# Computed Mutation Rounds in a Nanobody Against a Parcubacteria DUF218 Domain Protein

## Target and site

The target was a DUF218 domain-containing protein from the Parcubacteria group, and the binder was a 115-residue nanobody. All structures and binding outcomes reported here are computed estimates that only experiments could confirm. Residues are numbered sequentially along each chain, and mutations, marked by the prefix "p.", are always in the binder.

Target sequence: MSPDAIIVFPAGIVPLNDVKTEWRSTTYDENDAFGTLGGHDRVRAAALLARRYPTAAVVTTSHTLGRPAPTLADVYENELIGLGVARERILKEESSNTTRAGLVASLELARRKRWKRLLFVSSGFHVPRIRAFLEQEHNDIDVKCAASEPLLSAADPSFAAQFAAVQDTPAYKKRLVSEERGIQAIKSGDYRSASAEDKLEREA

Starting binder sequence: EVQLVESGGGLVQAGESLRLSCAASGSLSDALALGWYRQPPGKQREGVAAILPYDLTFYAESVKGRFAISKANAKNTVYLQMNSLRPEDTAVYYCKVVVGFSQYWGQGTQVTVSS

The two are predicted to dock like this:
């Protein structure tokens, strides 16, 4: 069975110039303070999946960081187009501002489109938290998750070596601890989404 | 804390088949990826086959059409069926499982294909 839609969860965007007129998705070279790691690898994984499932829609999610920045959904759409995904296959969800909001918006879109099978795509460190939110949602849609890095590693041996080096960094290991804590908070009902200021204070 | 034990390797002649098994100590139903890798003599470890969610499979071009990956969740086991073996398939074969935040490797099993 193939998915009806591939849903790409963004990590973040960064400006390419001082006047902030051009933007890209994040990489593993960015600061981890806001969970921004690995954005472009999510795009690459989604593009690969879009080629394997040529009838699937592709959905990019999430709002702007603040004007004049574009939405994350728009930047990720542009990069998918650059990797050969036809614009007509891409739908943008530009209002969600958290992982949970993006998940809920995707389920609502699936109901409107009468989609029965969704494939969520995100970084390996993020997928467990997406699954924790999904378990709290009452829905009759079949949702599976793909982690971008295991998929890219399976498709491209040179990526596997590069990502192994990333996994050994203190920043990556710290991100995993933060994700585990978030999952425990979700399960206990104590979870709250953090603003940029909250994340800076928590990272003290 | 998933332990992986590979079996099924050995010495075979070109054109023959082998089936590798990888028994996991824990459930594979939530795995993000299940796969086989190999390290030929004097070379870097390379991916051979993987299963991802929705039974999405990947194969190295050198093994496509000859090798088949499968899993049995009830047995916590991943398999690699290797047909039409060639001398260049000679390597130590490793099982890999990605679960949650961790990846786990087996100790490897030697496959030697004589001409």
């Amino acid at each position: 069975m193939s998915p009806d839609a591939i849903i790409v969860f963004p990590a973040g965007i960064v400006p390419l110039n001082d006047v902030k007129t051009e933007w890209r998705s994040t990489t593993y070279d960015e600061n981890d303070a806001f969970g921004t790691l690995g954005g472009h690898d999510r795009v690459r994984a989604a593009a690969l999946l879009a080629r394997r499932y040529p009838t699937a829609a592709v959905v990019t999610t999430s709002h702007t960081l603040g004007r004049p920045a574009p939405t994350l959904a728009d930047v990720y759409e542009n990069e998918l187009i650059g990797l050969g995904v036809a614009r007509e296959r891409i739908l943008k969800e530009e209002s969600s501002n958290t992982t949970r909001a993006g998940l809920v918006a995707s389920l609502e879109l699936a109901r409107r489109k009468r989609w029965k099978r969704l494939l969520f795509v995100s970084s390996g460190f993020h997928v467990p938290r997406i699954r924790a939110f999904l378990e709290q949602e009452h829905n009759d849609i079949d949702v599976k998750c793909a982690a971008s890095e295991p998929l890219l590693s399976a498709a491209d041996p040179s990526f596997a070596a590069q990502f192994a080096a990333v996994q050994d960094t203190p920043a990556y290991k710290k991100r995993l601890v933060s994700e585990e804590r978030g999952i425990q908070a979700i399960k206990s009902g104590d979870y709250r989404s953090a603003s940029a200021e909250d994340k800076l204070e928590r990272e003290a | 804390e998933v332990q992986l034990v590979e079996s099924g390797g050995g010495l075979v002649q070109a054109g023959e088949s082998l089936r590798l098994s990888c028994a996991a100590s824990g459930s594979l139903s939530d795995a993000l990826a299940l796969g086989w890798y190999r390290q030929p003599p004097g070379k870097q470890r390379e991916g051979v086959a993987a299963i991802l969610p929705y039974d999405l499979t990947f194969y190295a071009e050198s093994v496509k059409g000859r090798f088949a990956i499968s899993k049995a969740n009830a047995k916590n086991t991943v398999y690699l069926q290797m047909n039409s073996l060639r001398p260049e398939d000679t390597a130590v074969y490793y099982c890999k499982v990605v679960v949650g935040f961790s990846q786990y490797w087996g100790q490897g099993t030697q496959v030697t294909v004589s001409s």

The modelled site combined oily helical surface (target Leu48, Val127, Leu151, Ala154 and Ala155) with strand residues, among them Leu118, Leu119 and Lys144. In the starting design, CDR1 placed Leu32 on target Val127 and Ala147, while the backbone of Asp30 hydrogen-bonded to target Arg131. CDR2 supplied most of the interface: Leu52, Pro53, Tyr54, Leu56 and Phe58 all packed against the target. In CDR3, Phe101 lay against target Phe125 and its neighbours, and the Gln103 side chain hydrogen-bonded to target Gln167.

Each round below introduced its mutations together into the running best, which at first was the starting design.

## Round 1: p.Thr57Ile and p.Phe101Leu

The variant with p.Thr57Ile in CDR2 and p.Phe101Leu in CDR3 was annotated as affinity-enhancing by prediction, a plain gain, and became the running best. The backbone of Thr57 had hydrogen-bonded to target Arg52, whereas Ile57 only grazed that residue. Leu101 kept the neighbours of Phe101: target Phe125, Pro128, Glu179, Glu180 and Ile183. A smaller oily side chain may therefore have been enough at 101, but the two mutations were not separated.

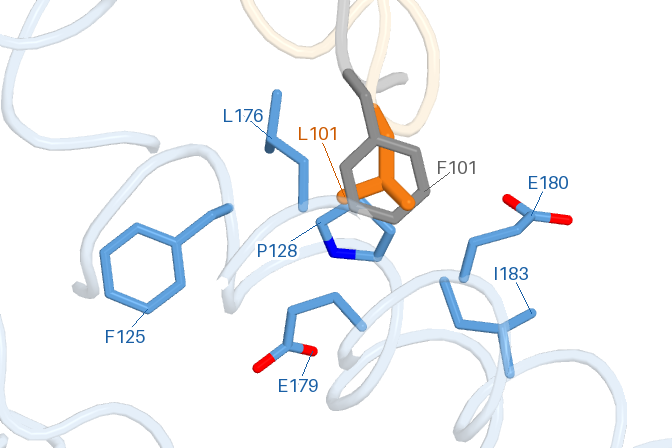
Close-up of p.Phe101Leu, with the old side chain in gray, the new one in orange and target residues, including Phe125, Pro128 and Ile183, in blue. The close-ups each come from a single predicted structure, whose polar contacts are dashed; some don't hold up in repeat predictions, and the text doesn't count them.

## Round 2: p.Ala33Ile and p.Pro53Tyr

Bearing p.Ala33Ile in CDR1 and p.Pro53Tyr in CDR2, the binder was predicted to bind the target far less strongly, and the running best stood. Ala33 had rested on target Pro150, and Pro53 on target Lys144 and Ala146. The variant gave no dependable modelled complex, so its new contacts could not be read. Both replacements are bulkier, and crowding is a possible cause, though not one assignable to either mutation.

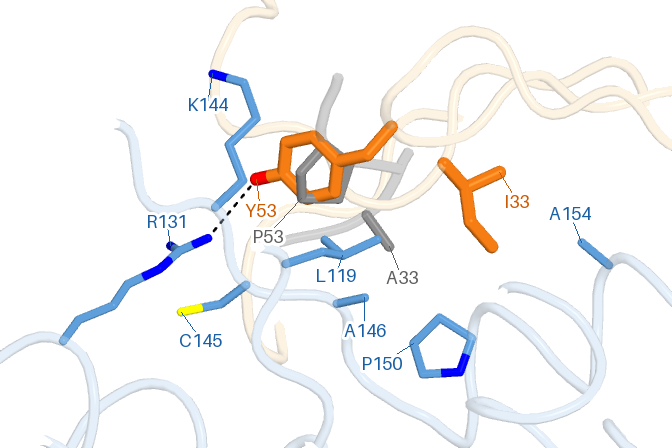
Close-up of p.Pro53Tyr and p.Ala33Ile, with target residues including Lys144, Ala146 and Pro150.

## Round 3: p.Leu52Phe, p.Leu101Thr and p.Gln103Glu

With p.Leu52Phe in CDR2 and p.Leu101Thr and p.Gln103Glu in CDR3 applied, contact with the target was predicted to strengthen plainly, and all three mutations were carried forward. Leu52 had touched target Leu151; Phe52 also covered Pro150 and Ala154. Thr101 kept target Phe125 and gained Leu176 but left its other neighbours, and Glu103 lost the hydrogen bond to Gln167. The broader aromatic surface at 52 may have helped, although the round did not isolate it.

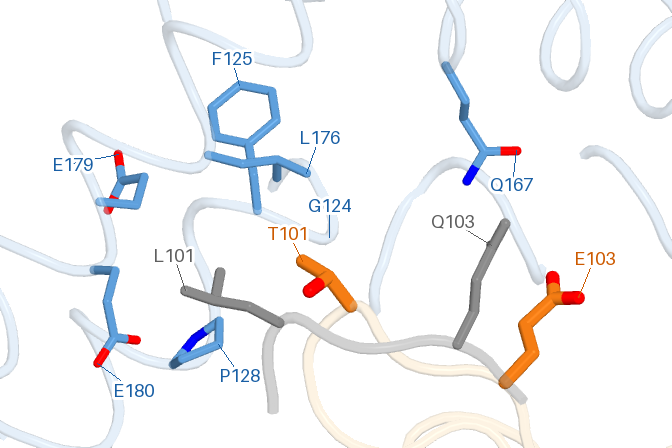
Close-up of p.Leu101Thr and p.Gln103Glu, with target residues including Phe125, Gln167 and Leu176.

## Round 4: p.Tyr54Phe and p.Thr101Leu

Given p.Tyr54Phe in CDR2 and p.Thr101Leu in CDR3, the model expected plainly diminished binding, and the running best was kept. Tyr54 packed on target Pro3, Arg117, Leu118, Leu119 and Lys144, while its side chain hydrogen-bonded to Asp142 and to the backbone of Leu118. Phe54 kept the packing but lost those side-chain bonds, as expected without a hydroxyl. Leu101 held target Phe125 and exchanged Leu176 for Pro128. The missing hydroxyl probably contributed, but the return to leucine at 101 may have as well.

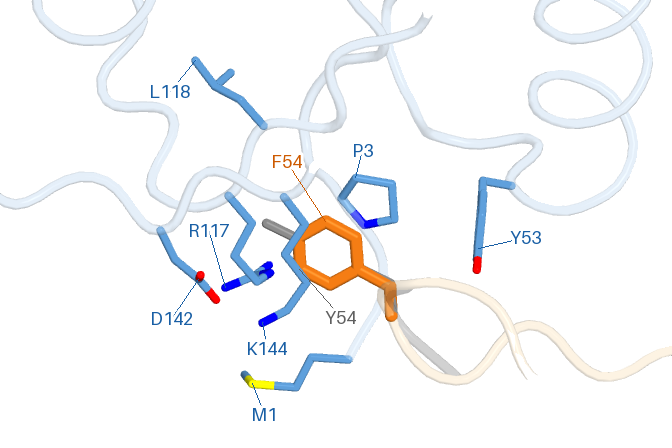
Close-up of p.Tyr54Phe, with target residues including Pro3, Leu118, Asp142 and Lys144.

## Round 5: p.Tyr54Arg and p.Leu56Val

Provided p.Tyr54Arg and p.Leu56Val were both present in CDR2, the binder's hold on the target was predicted to loosen severely, and neither was retained. Tyr54 had its packing and hydrogen bonds to lose, and Leu56 its contact with target Arg52. No reliable arrangement emerged for the variant. Arginine would bring positive charge towards target Arg117 and Lys144, a plausible source of repulsion, though Val56 was changed at the same time.

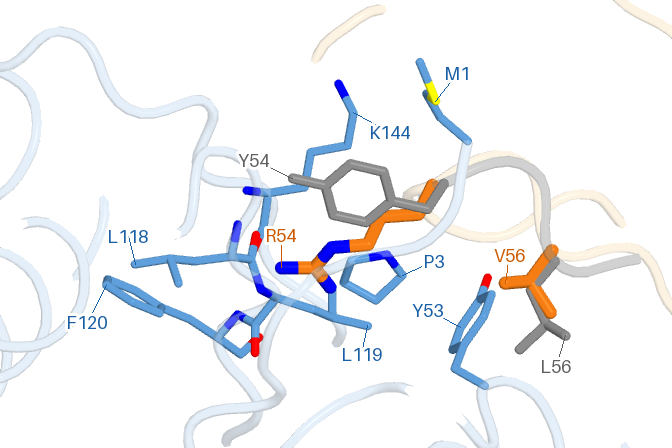
Close-up of p.Tyr54Arg and p.Leu56Val, laid onto the earlier design's pose, with target residues including Tyr53, Leu118 and Lys144.

## Round 6: p.Asp30Glu and p.Phe58Gln

The variant with p.Asp30Glu in CDR1 and p.Phe58Gln in CDR2 was annotated as affinity-lowering by prediction, a plain loss, and was set aside. Glu30 kept the backbone hydrogen bond to target Arg131 and added a salt bridge to it. Phe58 had packed on target Leu48, Arg52, Leu151, Ala154 and Ala155; Gln58 made only slight contact with the oily members of that group. A polar amide probably suits such a patch poorly, and the new salt bridge did not offset the combined loss.

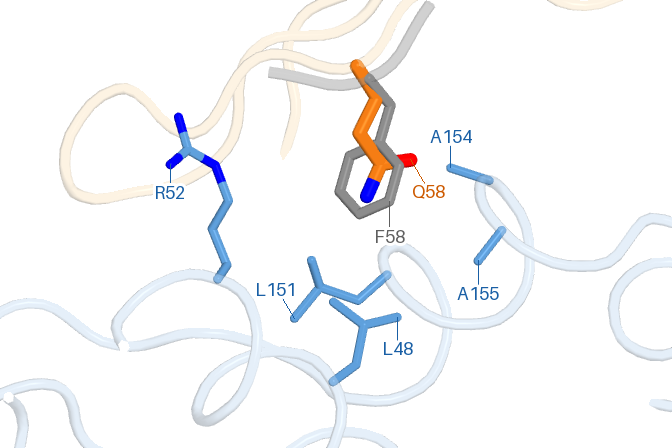
Close-up of p.Phe58Gln, with target residues Leu48, Arg52, Leu151, Ala154 and Ala155.

## Round 7: p.Leu32Lys, p.Tyr54Arg and p.Phe58Val

Bearing p.Leu32Lys in CDR1 and p.Tyr54Arg and p.Phe58Val in CDR2, the binder was predicted to bind the target far less strongly, and the running best was unchanged. Leu32 had sat on target Val127, Cys145 and Ala147, and the other two positions held their established CDR2 contacts. The modelled complex was too uncertain to supply replacements. Two added positive charges and a smaller side chain at 58 all looked unfavourable, but their shares cannot be divided.

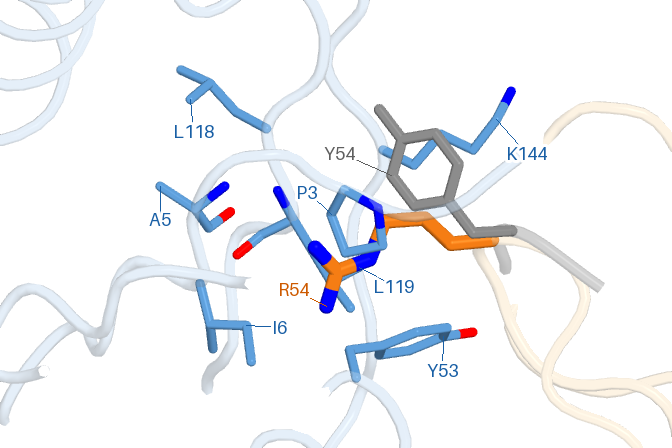
Close-up of p.Tyr54Arg, laid onto the earlier design's pose, with target residues including Pro3, Leu119 and Lys144.

## Round 8: p.Ala33Ile and p.Tyr54Gln

With p.Ala33Ile in CDR1 and p.Tyr54Gln in CDR2 applied, contact with the target was predicted to weaken greatly, and both mutations were dropped. Ala33 now made only light contact with target Pro150, while Tyr54 remained heavily engaged. The variant's placement could not be trusted. Glutamine is polar but has no aromatic ring, so it probably could not replace tyrosine's packing; the bulk of Ile33 remained a second possible cause.

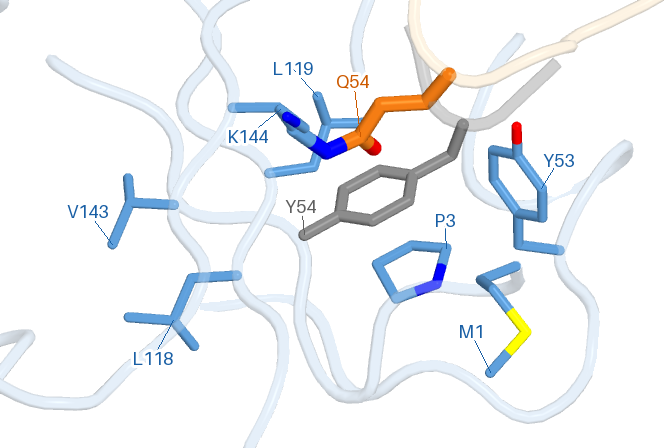
Close-up of p.Tyr54Gln, with target residues including Pro3, Leu118, Leu119 and Lys144.

## Round 9: p.Pro53Thr and p.Asp55Thr

Given p.Pro53Thr and p.Asp55Thr, both in CDR2, the model expected severely diminished binding, and the running best persisted. The backbone of Pro53 had hydrogen-bonded to target Tyr53, and its ring had packed on target Lys144. Asp55 had lightly touched the same tyrosine. No credible pose followed. Losing proline's rigidity may have disturbed the loop, but the change at 55 leaves that unproven.

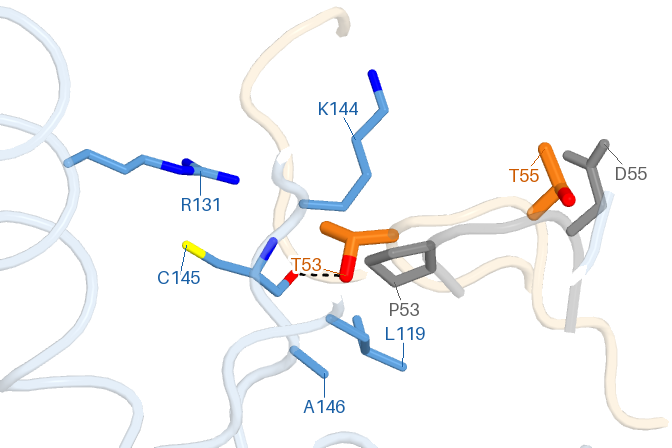
Close-up of p.Pro53Thr and p.Asp55Thr, with target residues including Lys144, Cys145 and Ala146.

## Round 10: p.Tyr54Phe, p.Asp55Ser and p.Phe58Tyr

Provided p.Tyr54Phe, p.Asp55Ser and p.Phe58Tyr were present in CDR2, the binder's hold was predicted to loosen plainly, and none was carried forward. Phe54 again kept its packing without the side-chain hydrogen bonds to target Leu118 and Asp142. Ser55 touched target Tyr53 as lightly as Asp55 had. Tyr58 kept target Leu48, Arg52, Leu151 and Ala155 but lost Ala154. The missing hydroxyl at 54 is the likeliest factor, not an isolated one.

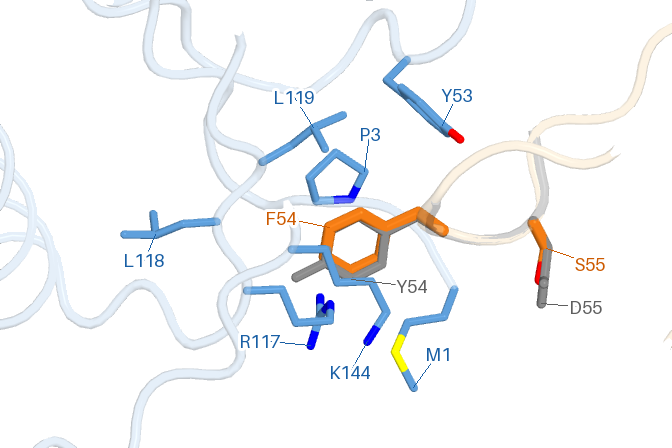
Close-up of p.Tyr54Phe and p.Asp55Ser, with target residues including Tyr53, Leu118 and Lys144.

## Round 11: p.Leu32Asp and p.Ile57Thr

The variant with p.Leu32Asp in CDR1 and p.Ile57Thr in CDR2 was annotated as affinity-preserving by prediction, and the running best was retained. Asp32 gave up target Val127 and Cys145, kept Ala147 and formed a salt bridge with Arg131. Thr57 restored the backbone hydrogen bond to target Arg52. The opposite charges at 32 and Arg131 may have balanced the lost oily contact, although the change at 57 could have masked a cost.

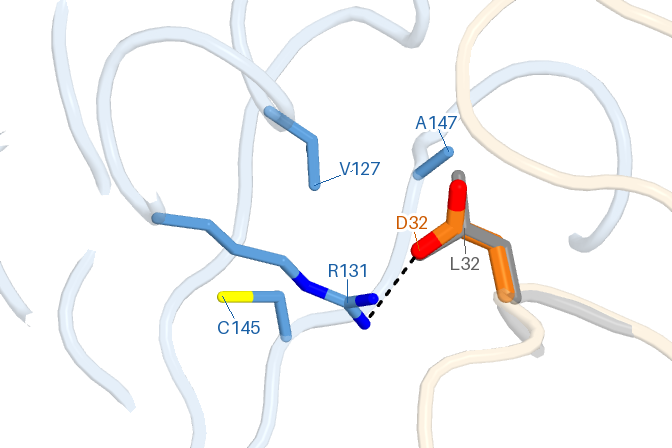
Close-up of p.Leu32Asp, with target residues Val127, Arg131, Cys145 and Ala147.

## Round 12: p.Phe52Val, p.Tyr54Val and p.Asp55Met

Bearing p.Phe52Val, p.Tyr54Val and p.Asp55Met in CDR2, the binder was predicted to bind the target far less strongly, and the running best stood. Phe52 had covered target Pro150, Leu151 and Ala154, and Tyr54 had combined packing with hydrogen bonds. The model offered no trustworthy replacement interface. Valine is much smaller than either aromatic residue, so lost packing is a reasonable inference, with the effect of Met55 unknown.

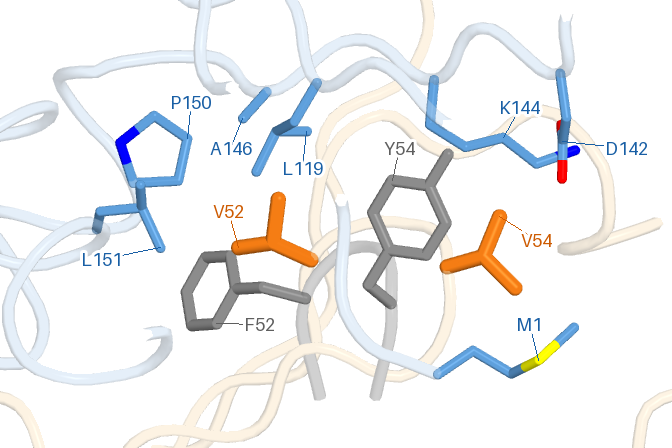
Close-up of p.Tyr54Val and p.Phe52Val, with target residues including Leu119, Lys144, Pro150 and Leu151.

## Round 13: p.Phe52Leu and p.Phe58Pro

With p.Phe52Leu and p.Phe58Pro applied in CDR2, contact with the target was predicted to weaken greatly, and the pair was rejected. Both phenylalanines had packed on target Leu151 and Ala154. The resulting complex was not reliably modelled. Leu52 had been present in the starting design, which did have a modelled interface, so the rigid proline at 58 is the stronger suspect, though not a proven one.

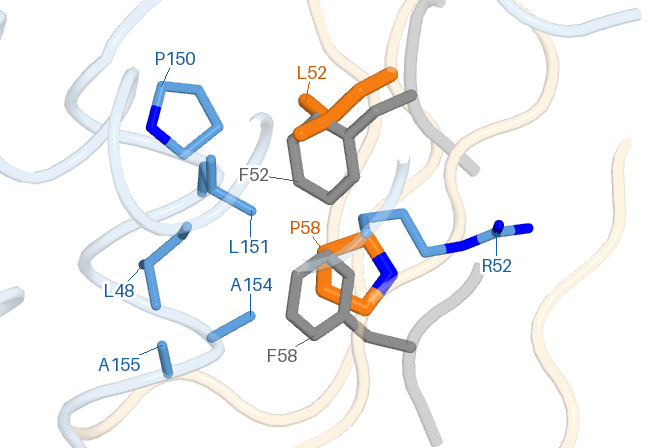
Close-up of p.Phe58Pro and p.Phe52Leu, with target residues including Leu48, Pro150, Leu151 and Ala154.

## Round 14: p.Phe52Tyr and p.Phe58Met

Given p.Phe52Tyr and p.Phe58Met in CDR2, the model expected severely diminished binding, and the running best was kept. The same two phenylalanine contacts were at stake, and again no firm pose was obtained. Tyrosine adds a polar hydroxyl where Phe52 had faced target Pro150, Leu151 and Ala154, which may be unfavourable. Methionine is oily but lacks a ring, and its part could not be separated.

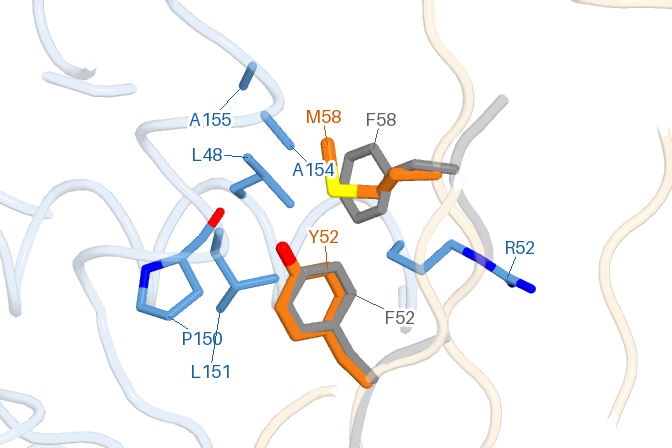
Close-up of p.Phe58Met and p.Phe52Tyr, with target residues including Leu48, Pro150, Leu151 and Ala155.

## Round 15: p.Phe52Tyr and p.Val98Ile

Provided p.Phe52Tyr in CDR2 and p.Val98Ile in CDR3 were present, the binder's hold on the target was predicted to loosen severely, and neither was adopted. Val98 had made only slight contact with target Pro150, which Phe52 also covered. The modelled arrangement was again unreliable. The added hydroxyl at 52 remained a plausible problem, but the larger Ile98 could also have crowded the site.

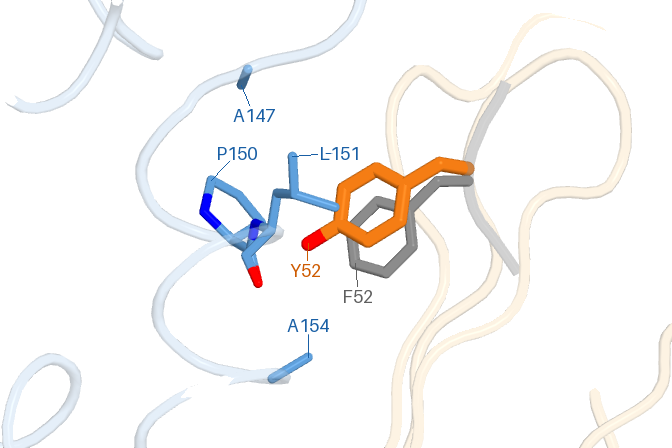
Close-up of p.Phe52Tyr, with target residues Ala147, Pro150, Leu151 and Ala154.

## Round 16: p.Tyr54Leu and p.Leu56Val

The variant with p.Tyr54Leu and p.Leu56Val in CDR2 was annotated as affinity-lowering by prediction, a plain loss, and the running best remained. Leu54 kept target Pro3, Leu119 and Lys144 but lost Arg117, Leu118 and the side-chain hydrogen bonds. Val56 moved from target Arg52 to Tyr53. Leucine's lack of both ring and hydroxyl probably accounts for part of the loss, with the share due to Val56 unresolved.

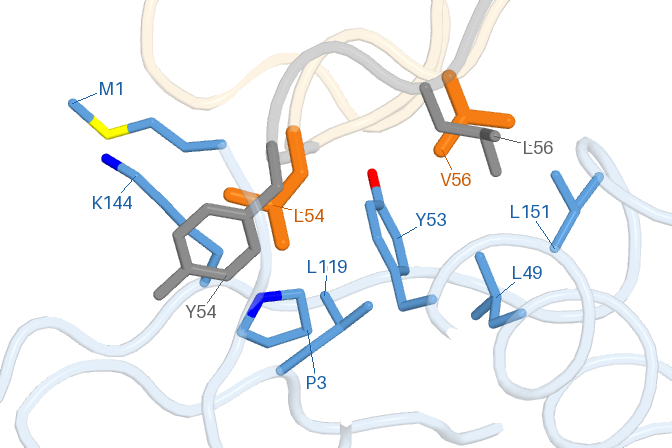
Close-up of p.Tyr54Leu and p.Leu56Val, with target residues including Pro3, Tyr53, Leu119 and Lys144.

## Round 17: p.Ser29Lys and p.Ile57Thr

Bearing p.Ser29Lys in CDR1 and p.Ile57Thr in CDR2, the binder was predicted to bind the target plainly more strongly, and it became the running best. Neither Ser29 nor Lys29 held a steady target contact, so the contacts do not explain any benefit from the lysine. Thr57 recovered the backbone hydrogen bond to target Arg52. That bond may have helped, but the same reversion had accompanied an unchanged prediction in round 11.

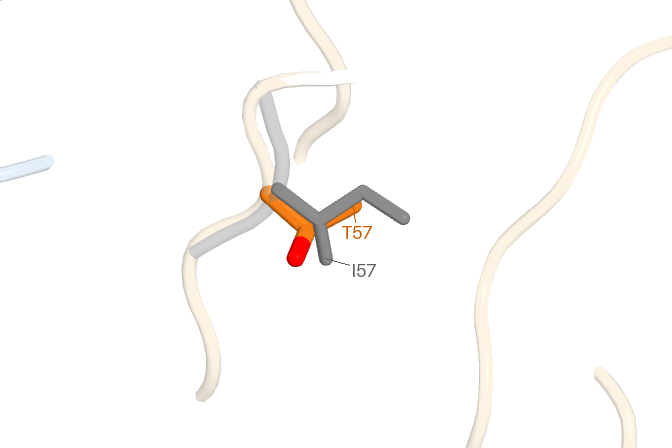
Close-up of p.Ile57Thr, with no target residue close enough to be drawn.

## Final design

The round 17 variant was the overall best and was predicted to bind far more strongly than the starting design. It differed from the start by p.Ser29Lys, p.Leu52Phe, p.Phe101Thr and p.Gln103Glu; position 57 had returned to threonine. Its modelled interface was confident, and Asp30 now also formed a salt bridge with target Arg131.

Final binder sequence: EVQLVESGGGLVQAGESLRLSCAASGSLKDALALGWYRQPPGKQREGVAAIFPYDLTFYAESVKGRFAISKANAKNTVYLQMNSLRPEDTAVYYCKVVVGTSEYWGQGTQVTVSS

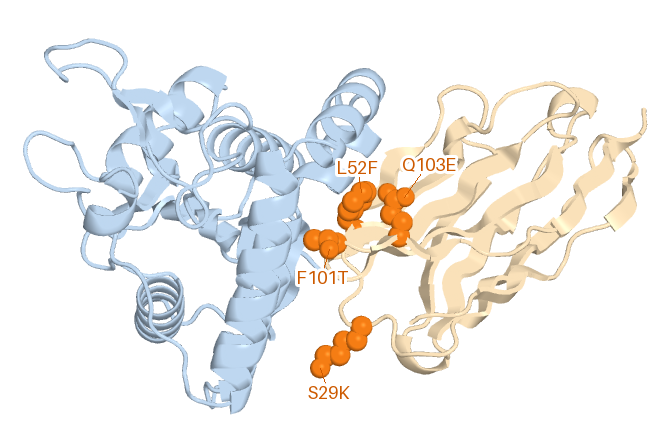
The whole final complex, with the target in pale blue, the binder in pale orange and the side chains that differ from the start as orange spheres.

## What this target wants from a binder

The predictions favored a CDR2-centred interface. Position 54 called for tyrosine, whose ring packed beside target Leu118, Leu119 and Lys144 while its side chain hydrogen-bonded to the strands. Phenylalanine, leucine, arginine, glutamine and valine all accompanied losses there, always with other mutations.

Positions 52 and 58 favored phenylalanine against the oily surface around target Leu151 and Ala154. Tyrosine at 52 accompanied large losses with two different partners, and no replacement tried at 58 kept pace. Proline at 53 and alanine at 33 were also best left alone, although neither was tested singly.

Near target Arg131, an acidic residue at 30 suited the positive charge. Leucine at 32 served the oily surface; aspartate was tolerated in one pair, while lysine appeared only in a failing combination. Threonine at 57 offered a backbone hydrogen bond to target Arg52, but isoleucine was also compatible with a good prediction.

Threonine at 101 belonged to the best design, though its own effect was never isolated, and the contributions of Lys29 and Glu103 remain unexplained. Overall, the predictions favor keeping the aromatic CDR2 core and avoiding added positive charge at 32 or 54, extra bulk at 33, and polar or undersized side chains at 52 and 58.